# Minibinder design against Lactobacillus 6-carboxy-5,6,7,8-tetrahydropterin synthase

The target is 6-carboxy-5,6,7,8-tetrahydropterin synthase from Lactobacillus, possibly one domain of the full protein. Enzymes of this family take part in making the modified nucleoside queuosine.

The binder is a 70-residue minibinder. Its site combines a helical face (Glu86, Val90, Asn93, Asn94, Phe97), strand residues (Gln41, Thr42, Asn101, Arg102, Leu103) and loops carrying Arg5, Thr43, Lys44, Lys77, Val98, Gly100, Phe120 and Glu121. It therefore offers greasy patches, polar asparagines and charges of both signs.

All structures here are computed models, and every rise or fall in binding is a computer prediction that no experiment has checked. Each step mutates the running best, which changes only when a variant is predicted to bind better.

Target sequence: MEKGRGSYKIISFLNAFTTFRMGNHIGSRNANTFEITCYIQTTKNFVTFSELEDAVNNVVRSLTDKDLNMLPKFANKDFSVEILTEYLAVMINNELFVNGNRLVKIEVAQSPTKIFCLDFE

Starting binder: EPLSPDILRKYDEAKKKYGVDGDLSSSQLREYMKIDKDLYDEEERRNRSGEDGDADESGEDIEELLRAAQ

Folding the sequences together gives this model.
Amino acid sequence: MEKGRGSYKIISFLNAFTTFRMGNHIGSRNANTFEITCYIQTTKNFVTFSELEDAVNNVVRSLTDKDLNMLPKFANKDFSVEILTEYLAVMINNELFVNGNRLVKIEVAQSPTKIFCLDFE
Amino acid sequence: EPLSPDILRKYDEAKKKYGVDGDLSSSQLREYMKIDKDLYDEEERRNRSGEDGDADESGEDIEELLRAAQ
């Protein structure tokens, strides 16, 4: 059992659009706010919340105010919070790992009561 | 402090095998994150013993994990 290491919890908000196609027409563009919660561990004796926030927010800012349906991950697919969560998990973990940190759990809320969770422990 | 060069190299290899831009299936995601966990655990062990311990590599077979991912 590993001793004494807690997890760091970082919460960020993603404002982004989704667009639904309806037959021959481009459907309405919906504005969304997703609450993203990341649980992070580190191999280092010391890490700042600022370092962890920067890693998470580099990914979140890259998606902010964009249409998520235009991402290659969503090409020819309906939007789903599950697919978004998988995408965020990989991208955020890649930002973390290079500095000796690791994403151990991620939660993406479509609303305060509708949350999809992935656990990587 | 920077990651051990060996660990970073194996991490980069895993990224290449699984597609670096998050275009993984759910099962590939689980495999990738398991490899990352094993590399993370190895780096953590090295950090705890690196100043006093042997300079030898850990006993874990990370190359076998990378092969199994193919």
């Amino acid at each position: 059992m590993e001793k004494g290491r807690g997890s760091y919890k970082i919460i960020s908000f993603l404002n982004a659009f989704t667009t639904f196609r309806m037959g021959n027409h481009i459907g309405s563009r919906n504005a969304n706010t997703f609450e993203i919660t990341c649980y992070i561990q580190t191999t280092k004796n010391f890490v700042t919340f600022s370092e962890l926030e920067d890693a998470v927010n580099n990914v979140v800012r890259s998606l902010t105010d964009k249409d998520l349906n235009m991402l290659p991950k969503f090409a020819n697919k309906d939007f789903s919070v599950e697919i978004l969560t998988e995408y965020l998990a990989v991208m955020i973990n890649n930002e973390l790992f290079v500095n000796g940190n690791r994403l151990v759990k991620i939660e993406v809320a479509q609303s305060p009561t509708k949350i999809f969770c992935l656990d990587f422990e | 402090e920077p990651l051990s060069p060996d660990i970073l190299r194996k991490y980069d290899e895993a990224k290449k095998k699984y597609g670096v831009d998050g275009d993984l299936s759910s099962s590939q995601l689980r495999e990738y994150m398991k490899i990352d966990k094993d590399l993370y655990d190895e780096e953590e062990r090295r950090n705890r013993s690196g100043e006093d311990g042997d300079a030898d590599e850990s006993g874990e077979d990370i190359e076998e994990l990378l092969r199994a991912a193919q």

## 1. Leucine 24 to tyrosine with tyrosine 40 to serine

Leu24 sits in a binder loop, where its backbone hydrogen-bonds to target Lys73. Tyr40, on the binder's second helix, packs against target Gln41, Thr42, Thr43, Asn101 and Arg102 and hydrogen-bonds to the backbone of Thr42.

Leucine 24 to tyrosine plus tyrosine 40 to serine -> predicted affinity: large loss. The running best is still the starting design. The model gives neither new residue a reliable placement. Serine is probably too small to replace tyrosine's broad packing, though the pair does not show how much each mutation costs.

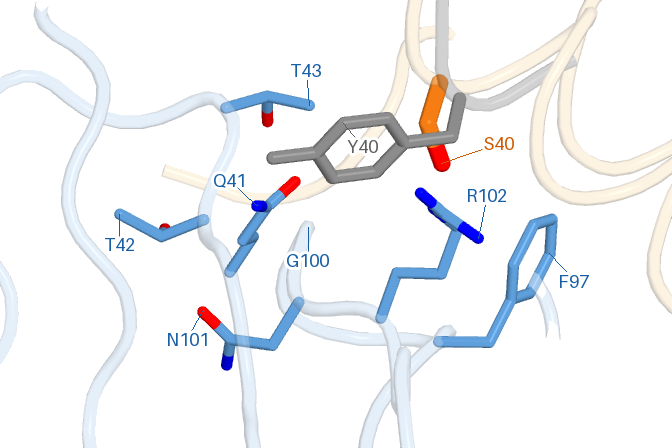
Close-up of tyrosine 40 to serine, old side chain gray, new one orange, with target Gln41, Thr42, Thr43, Phe97, Gly100, Asn101 and Arg102 in blue. Throughout, dashed lines are the polar contacts of just the one model drawn; the discussion ignores those that don't recur across predictions.

## 2. Tyrosine 11 to threonine

Tyr11, on the binder's first helix, hydrogen-bonds to both the side chain and the backbone of target Asn94 and packs against Phe97.

If tyrosine 11 becomes threonine, binding to the target is likely to be much poorer, and the running best stands. No trustworthy position emerges for Thr11. Threonine can still hydrogen-bond, but it is probably too short to do so while also covering Phe97.

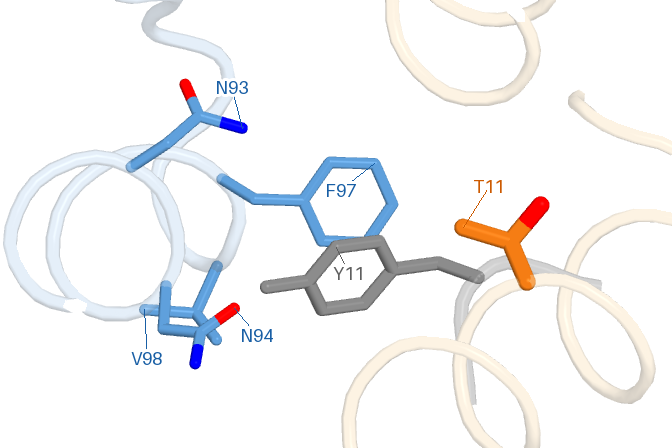
Close-up of tyrosine 11 to threonine, with target Asn93, Asn94, Phe97 and Val98.

## 3. Tyrosine 40 to phenylalanine

This step returns to Tyr40, with its packing across Gln41, Thr42, Thr43, Asn101 and Arg102 and its hydrogen bond to the Thr42 backbone. The mutation removes only the hydroxyl.

Swapped into the running best, phenylalanine 40 is predicted to boost binding to the target, and the variant becomes the new running best. Phe40 keeps all five packing partners and gives up the hydrogen bond. The likely reason is that the ring does most of the work here, while a buried hydroxyl costs something to strip of water.

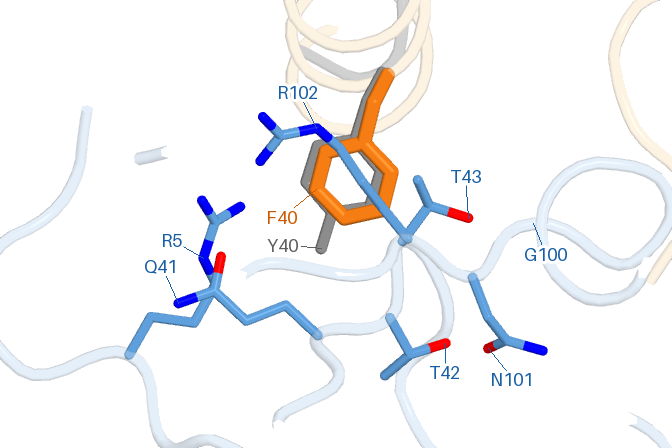
Close-up of tyrosine 40 to phenylalanine, with target Arg5, Gln41, Thr42, Thr43, Gly100, Asn101 and Arg102.

## 4. Arginine 30 to lysine with leucine 39 to tryptophan

Both residues lie on the second helix. Arg30 hydrogen-bonds to the backbone of target Asp119, and Leu39 packs against Phe97.

The variant carrying lysine 30 and tryptophan 39 is predicted to bind the target far worse, so it is not kept. Lys30 has no lasting contact with the target, while Trp39 reaches Gly100 as well as Phe97. Tryptophan's bulk may disturb the neighbors, since binder Asp36 loses its packing on Phe97, but the two mutations are not separated.

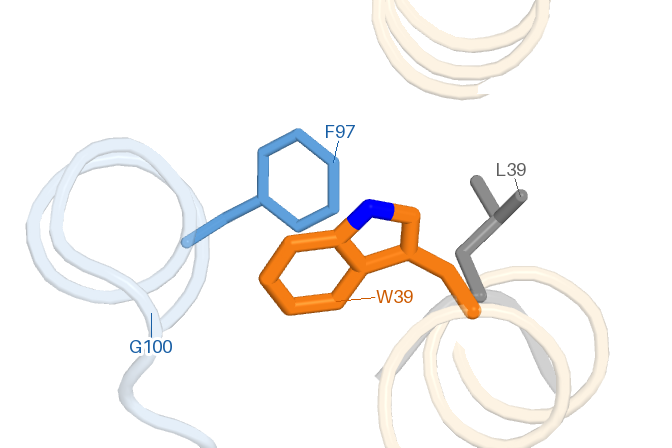
Close-up of leucine 39 to tryptophan, with target Phe97 and Gly100.

## 5. Valine 20 to threonine with lysine 37 to leucine

Val20, in a binder loop, packs against target Val90. Lys37, on the second helix, lies against Arg102 and Glu121.

Note on valine 20 to threonine with lysine 37 to leucine: binding is predicted to go down, and the running best is unchanged. Thr20 only grazes Met91, and Leu37 keeps Arg102 but loses Glu121. Leucine lacks the positive charge that suits a place beside Glu121, which may explain part of the loss; the share due to Thr20 is unknown.

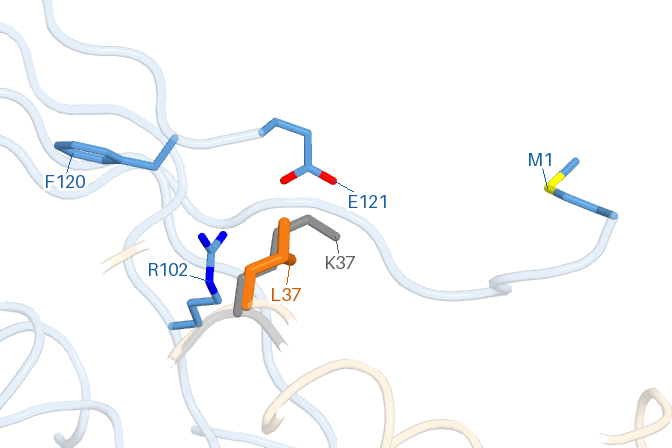
Close-up of lysine 37 to leucine, with target Met1, Arg102, Phe120 and Glu121.

## 6. Tyrosine 11 to leucine with glutamate 44 to aspartate

Tyr11 hydrogen-bonds to Asn94 and packs on Asn94 and Phe97. Glu44, on the second helix, forms a salt bridge with target Arg5 and packs against Arg5 and Thr43.

Now, when it comes to leucine 11 together with aspartate 44, binding to the target is predicted to get worse, and the variant is dropped. Leu11 still covers Phe97 but has lost Asn94. Asp44 retains the salt bridge and its contact with Thr43. Leucine's inability to hydrogen-bond is a plausible cause, although the shorter acid may contribute.

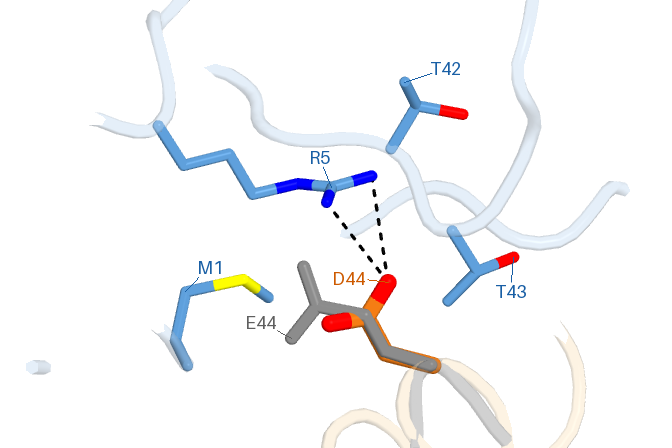
Close-up of glutamate 44 to aspartate, with target Met1, Arg5, Thr42 and Thr43.

## 7. Leucine 29 to methionine with glutamate 43 to proline

Leu29 packs against target Glu86, Val90 and Phe120, and Glu43 rests on Thr43. Both belong to the second helix.

Leucine 29 to methionine plus glutamate 43 to proline -> predicted affinity: large loss, leaving the running best in place. Neither residue can be placed with confidence. Proline commonly breaks or kinks a helix, so it is the likelier culprit, but methionine's effect is not tested alone.

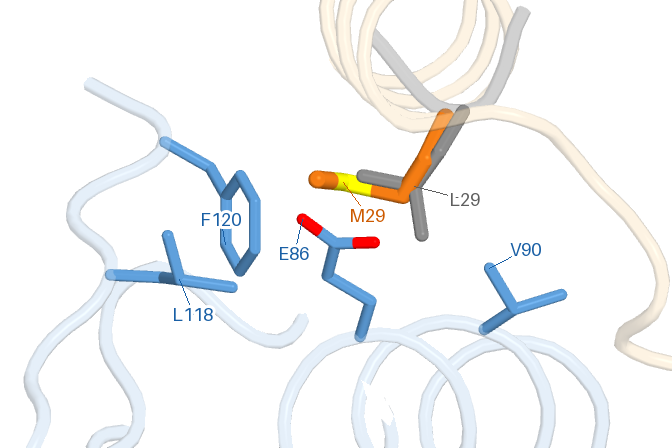
Close-up of leucine 29 to methionine, with target Glu86, Val90, Leu118 and Phe120.

## 8. Leucine 29 to phenylalanine with phenylalanine 40 to arginine

Leu29 again starts from its packing on Glu86, Val90 and Phe120. Phe40 covers Gln41, Thr42, Thr43, Asn101 and Arg102.

If both mutations are made, binding to the target is likely to be much poorer, and the running best carries on. The model settles on no dependable position for either residue. Arginine would put a positive charge near target Arg102, a probable source of repulsion, but Phe29 is changed at the same time.

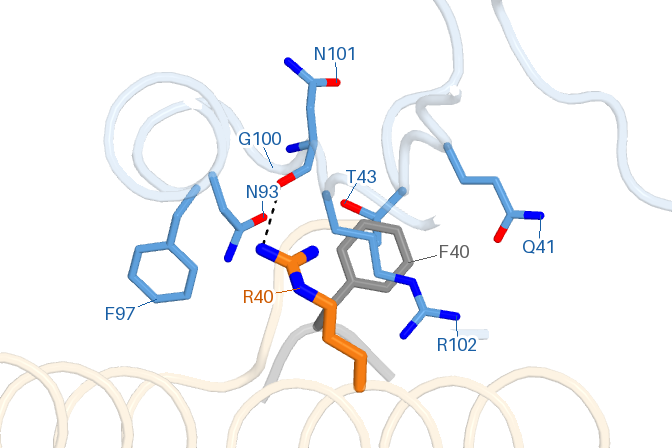
Close-up of phenylalanine 40 to arginine, with target Gln41, Thr43, Asn93, Phe97, Gly100, Asn101 and Arg102.

## 9. Leucine 29 to phenylalanine

The same leucine-to-phenylalanine change is now made alone, against the same three partners, Glu86, Val90 and Phe120.

Swapped into the running best, phenylalanine 29 is predicted to impair binding to the target, so leucine stays. Phe29 actually gains contacts with Ala89 and Leu118. The larger ring may fit only by shifting its surroundings, as binder Arg30 loses its hydrogen bond to the Asp119 backbone. The loss is smaller than in the previous step, which suggests that Arg40 was harmful there too.

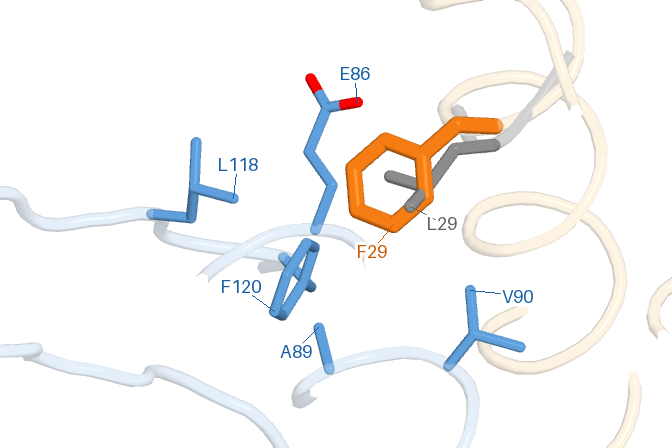
Close-up of leucine 29 to phenylalanine, with target Glu86, Ala89, Val90, Leu118 and Phe120.

## 10. Lysine 37 to tryptophan

Lys37 packs against target Arg102 and Glu121.

The tryptophan 37 variant is predicted to bind the target far worse, and it is set aside. Trp37 has no reliable modeled position. Like leucine in step 5, tryptophan lacks the positive charge that suits Glu121, and it is far bulkier.

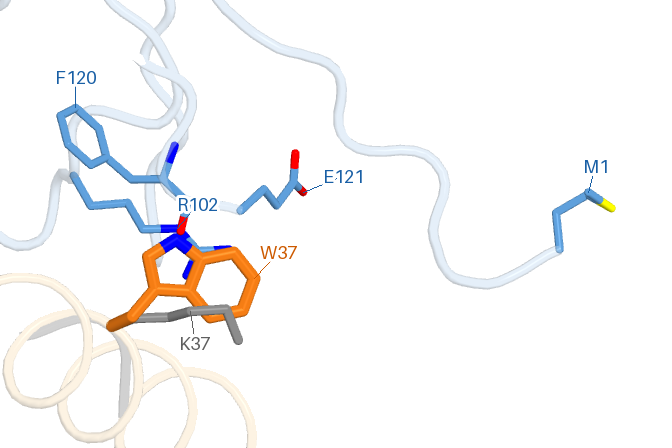
Close-up of lysine 37 to tryptophan, with target Met1, Arg102, Phe120 and Glu121.

## 11. Aspartate 23 to tryptophan with methionine 33 to phenylalanine

Asp23, in a binder loop, forms a salt bridge with target Lys77. Met33, on the second helix, packs against Asn93 and Phe120.

Note on aspartate 23 to tryptophan with methionine 33 to phenylalanine: binding is predicted to go down sharply, and the running best holds. Both new residues lack a credible placement. Tryptophan cannot replace the salt bridge, but the damage cannot be divided between the two mutations.

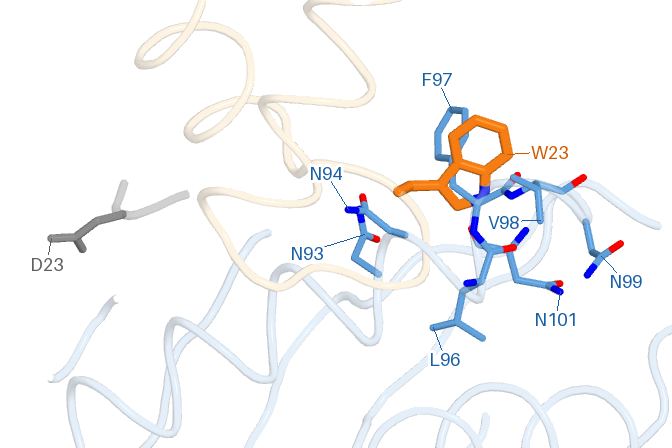
Close-up of aspartate 23 to tryptophan, the variant laid onto the earlier design's pose, with target Asn93, Asn94, Leu96, Phe97, Val98, Asn99 and Asn101.

## 12. Arginine 48 to lysine

Arg48, on the second helix, has no lasting contact with the target in the running best.

Now, when it comes to arginine 48 to lysine, binding to the target is predicted to stay about where it was, and arginine is retained. Lys48 makes only slight contact with Glu2. With the charge unchanged and little touching on either side, a near-neutral result is unsurprising.

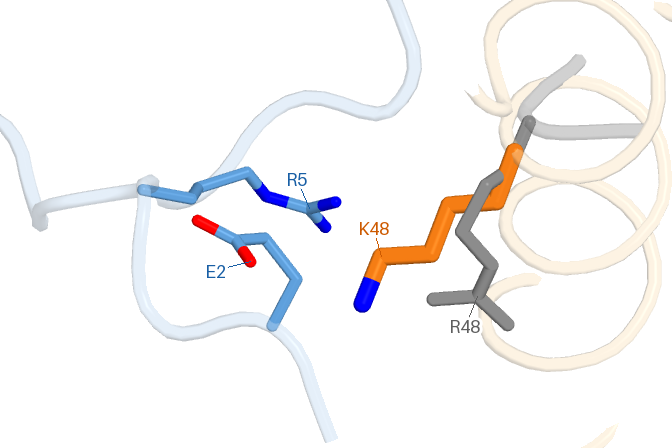
Close-up of arginine 48 to lysine, with target Glu2 and Arg5.

## 13. Leucine 29 to glycine

Leu29 still packs on Glu86, Val90 and Phe120; glycine removes the side chain altogether.

Leucine 29 to glycine -> predicted affinity: large loss, with no change to the running best. The model finds no firm position for Gly29. Glycine offers nothing to fill the greasy contact and also tends to loosen helices.

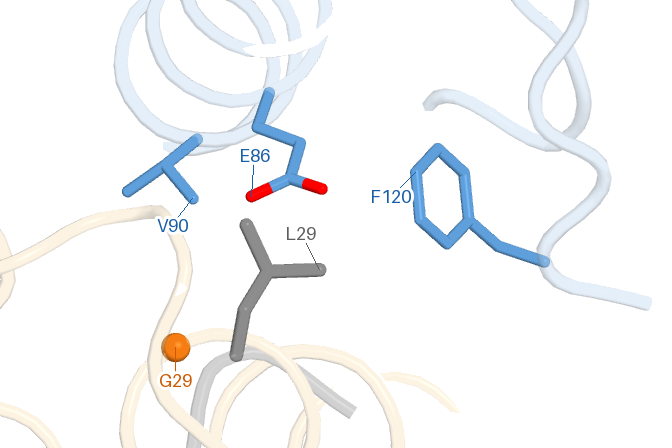
Close-up of leucine 29 to glycine, with target Glu86, Val90 and Phe120.

## 14. Aspartate 36 to asparagine with glutamate 43 to glutamine

Asp36 hydrogen-bonds to target Asn93 and packs on Phe97, while Glu43 rests on Thr43. Each acid on this second helix becomes its neutral amide.

If both mutations are made, binding to the target is likely to be better, and this variant becomes the new running best. Asn36 and Gln43 keep the same contacts as the acids, so contacts alone do not explain the gain. Neutral amides may simply cost less to bury than charged acids; which mutation matters more is unresolved.

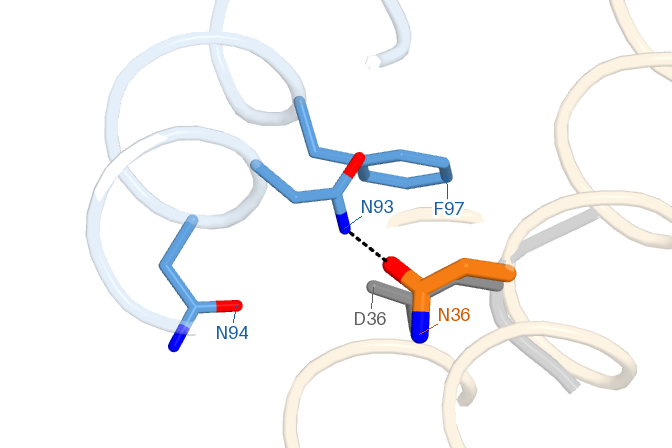
Close-up of aspartate 36 to asparagine, with target Asn93, Asn94 and Phe97.

## 15. Tyrosine 18 to phenylalanine

Tyr18, on the first helix, has no stable contact with the target.

Swapped into the running best, phenylalanine 18 is predicted to leave binding to the target about the same, and tyrosine remains. Phe18 does not engage the target either, so losing a hydroxyl here probably matters little.

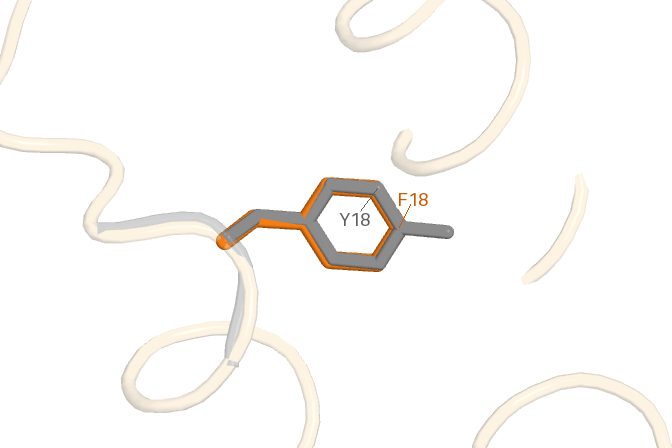
Close-up of tyrosine 18 to phenylalanine, with no target residue close enough to be drawn.

## 16. Aspartate 23 to isoleucine with tyrosine 32 to glutamine

Asp23 holds its salt bridge with target Lys77, and Tyr32, on the second helix, hydrogen-bonds to Asn94.

The variant with isoleucine 23 and glutamine 32 is predicted to bind the target worse, and it is not carried forward. Ile23 packs on Lys73, Phe74 and Tyr87, whereas Gln32 makes only faint contact with Val90 and Asn94. The new greasy contacts apparently do not repay the lost salt bridge and hydrogen bond, though the two losses are not separated.

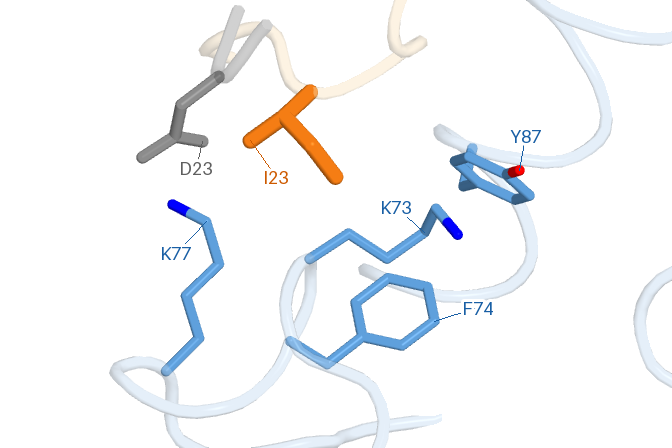
Close-up of aspartate 23 to isoleucine, with target Lys73, Phe74, Lys77 and Tyr87.

## 17. Tyrosine 11 to lysine

Tyr11 hydrogen-bonds to the side chain and backbone of Asn94 and packs against Phe97 and Val98.

Note on tyrosine 11 to lysine: binding is predicted to stay about level, so tyrosine is kept. Lys11 still hydrogen-bonds to Asn94 and packs on Phe97. Its length and polarity probably let it do both jobs, unlike threonine or leucine.

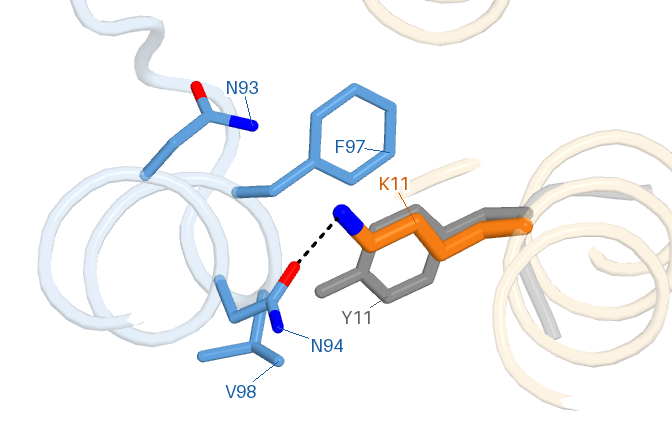
Close-up of tyrosine 11 to lysine, with target Asn93, Asn94, Phe97 and Val98.

## 18. Phenylalanine 40 to tyrosine

Phe40 packs on Gln41, Thr42, Thr43, Asn101 and Arg102. This mutation restores the hydroxyl in the newer background.

Now, when it comes to phenylalanine 40 to tyrosine, binding to the target is predicted to stay about where it was, and phenylalanine remains. Tyr40 keeps the packing and hydrogen-bonds to the backbones of Thr42 and Thr43. Those bonds may roughly balance the cost of burying the hydroxyl, so the benefit seen in step 3 may depend on the background.

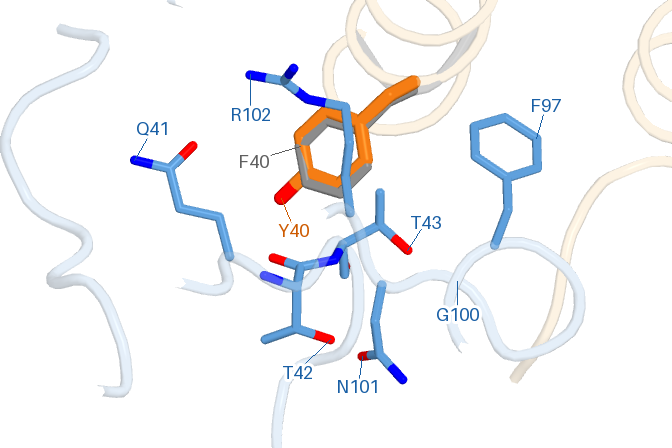
Close-up of phenylalanine 40 to tyrosine, with target Gln41, Thr42, Thr43, Phe97, Gly100, Asn101 and Arg102.

## The overall best design

The best design is the variant from step 14. It carries phenylalanine 40, asparagine 36 and glutamine 43, and it is predicted to bind far better than the starting design, through an interface modeled with confidence.

Final binder: EPLSPDILRKYDEAKKKYGVDGDLSSSQLREYMKINKDLFDEQERRNRSGEDGDADESGEDIEELLRAAQ

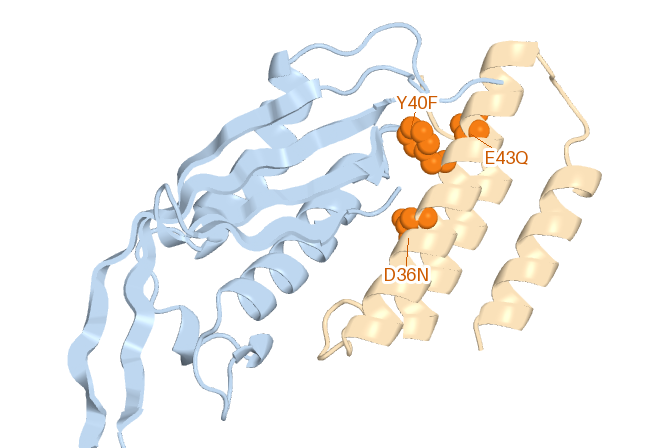
The whole final complex, target pale blue and binder pale orange, with side chains that differ from the start as orange spheres.

## What this target wants from a binder

The predictions favor an aromatic residue at binder position 40, over the target's Gln41 to Thr43 strand and Arg102. Phenylalanine and tyrosine both serve; the variants with serine or arginine there fare badly, though each carried a second mutation.

Position 29 favors leucine, a medium-sized greasy side chain against Val90 and Phe120. Glycine is far worse and phenylalanine plainly worse, while methionine was tried only beside a proline. Position 11 wants a long side chain that can both hydrogen-bond to Asn94 and lie on Phe97, so tyrosine and lysine suit it and threonine does not.

Lysine is the best residue tried at position 37, near Glu121, and tryptophan there is strongly disfavored. Keeping aspartate 23 opposite Lys77 and glutamate 44 opposite Arg5 looks prudent, but their replacements were tested only in pairs. Neutral amides at positions 36 and 43 are favored as a pair.

Positions 18 and 48 tolerate conservative swaps and carry little of the interface. Above all, the predictions advise against shrinking or overfilling the greasy contacts, and against proline within the second helix, with the caveat that proline was never tested alone.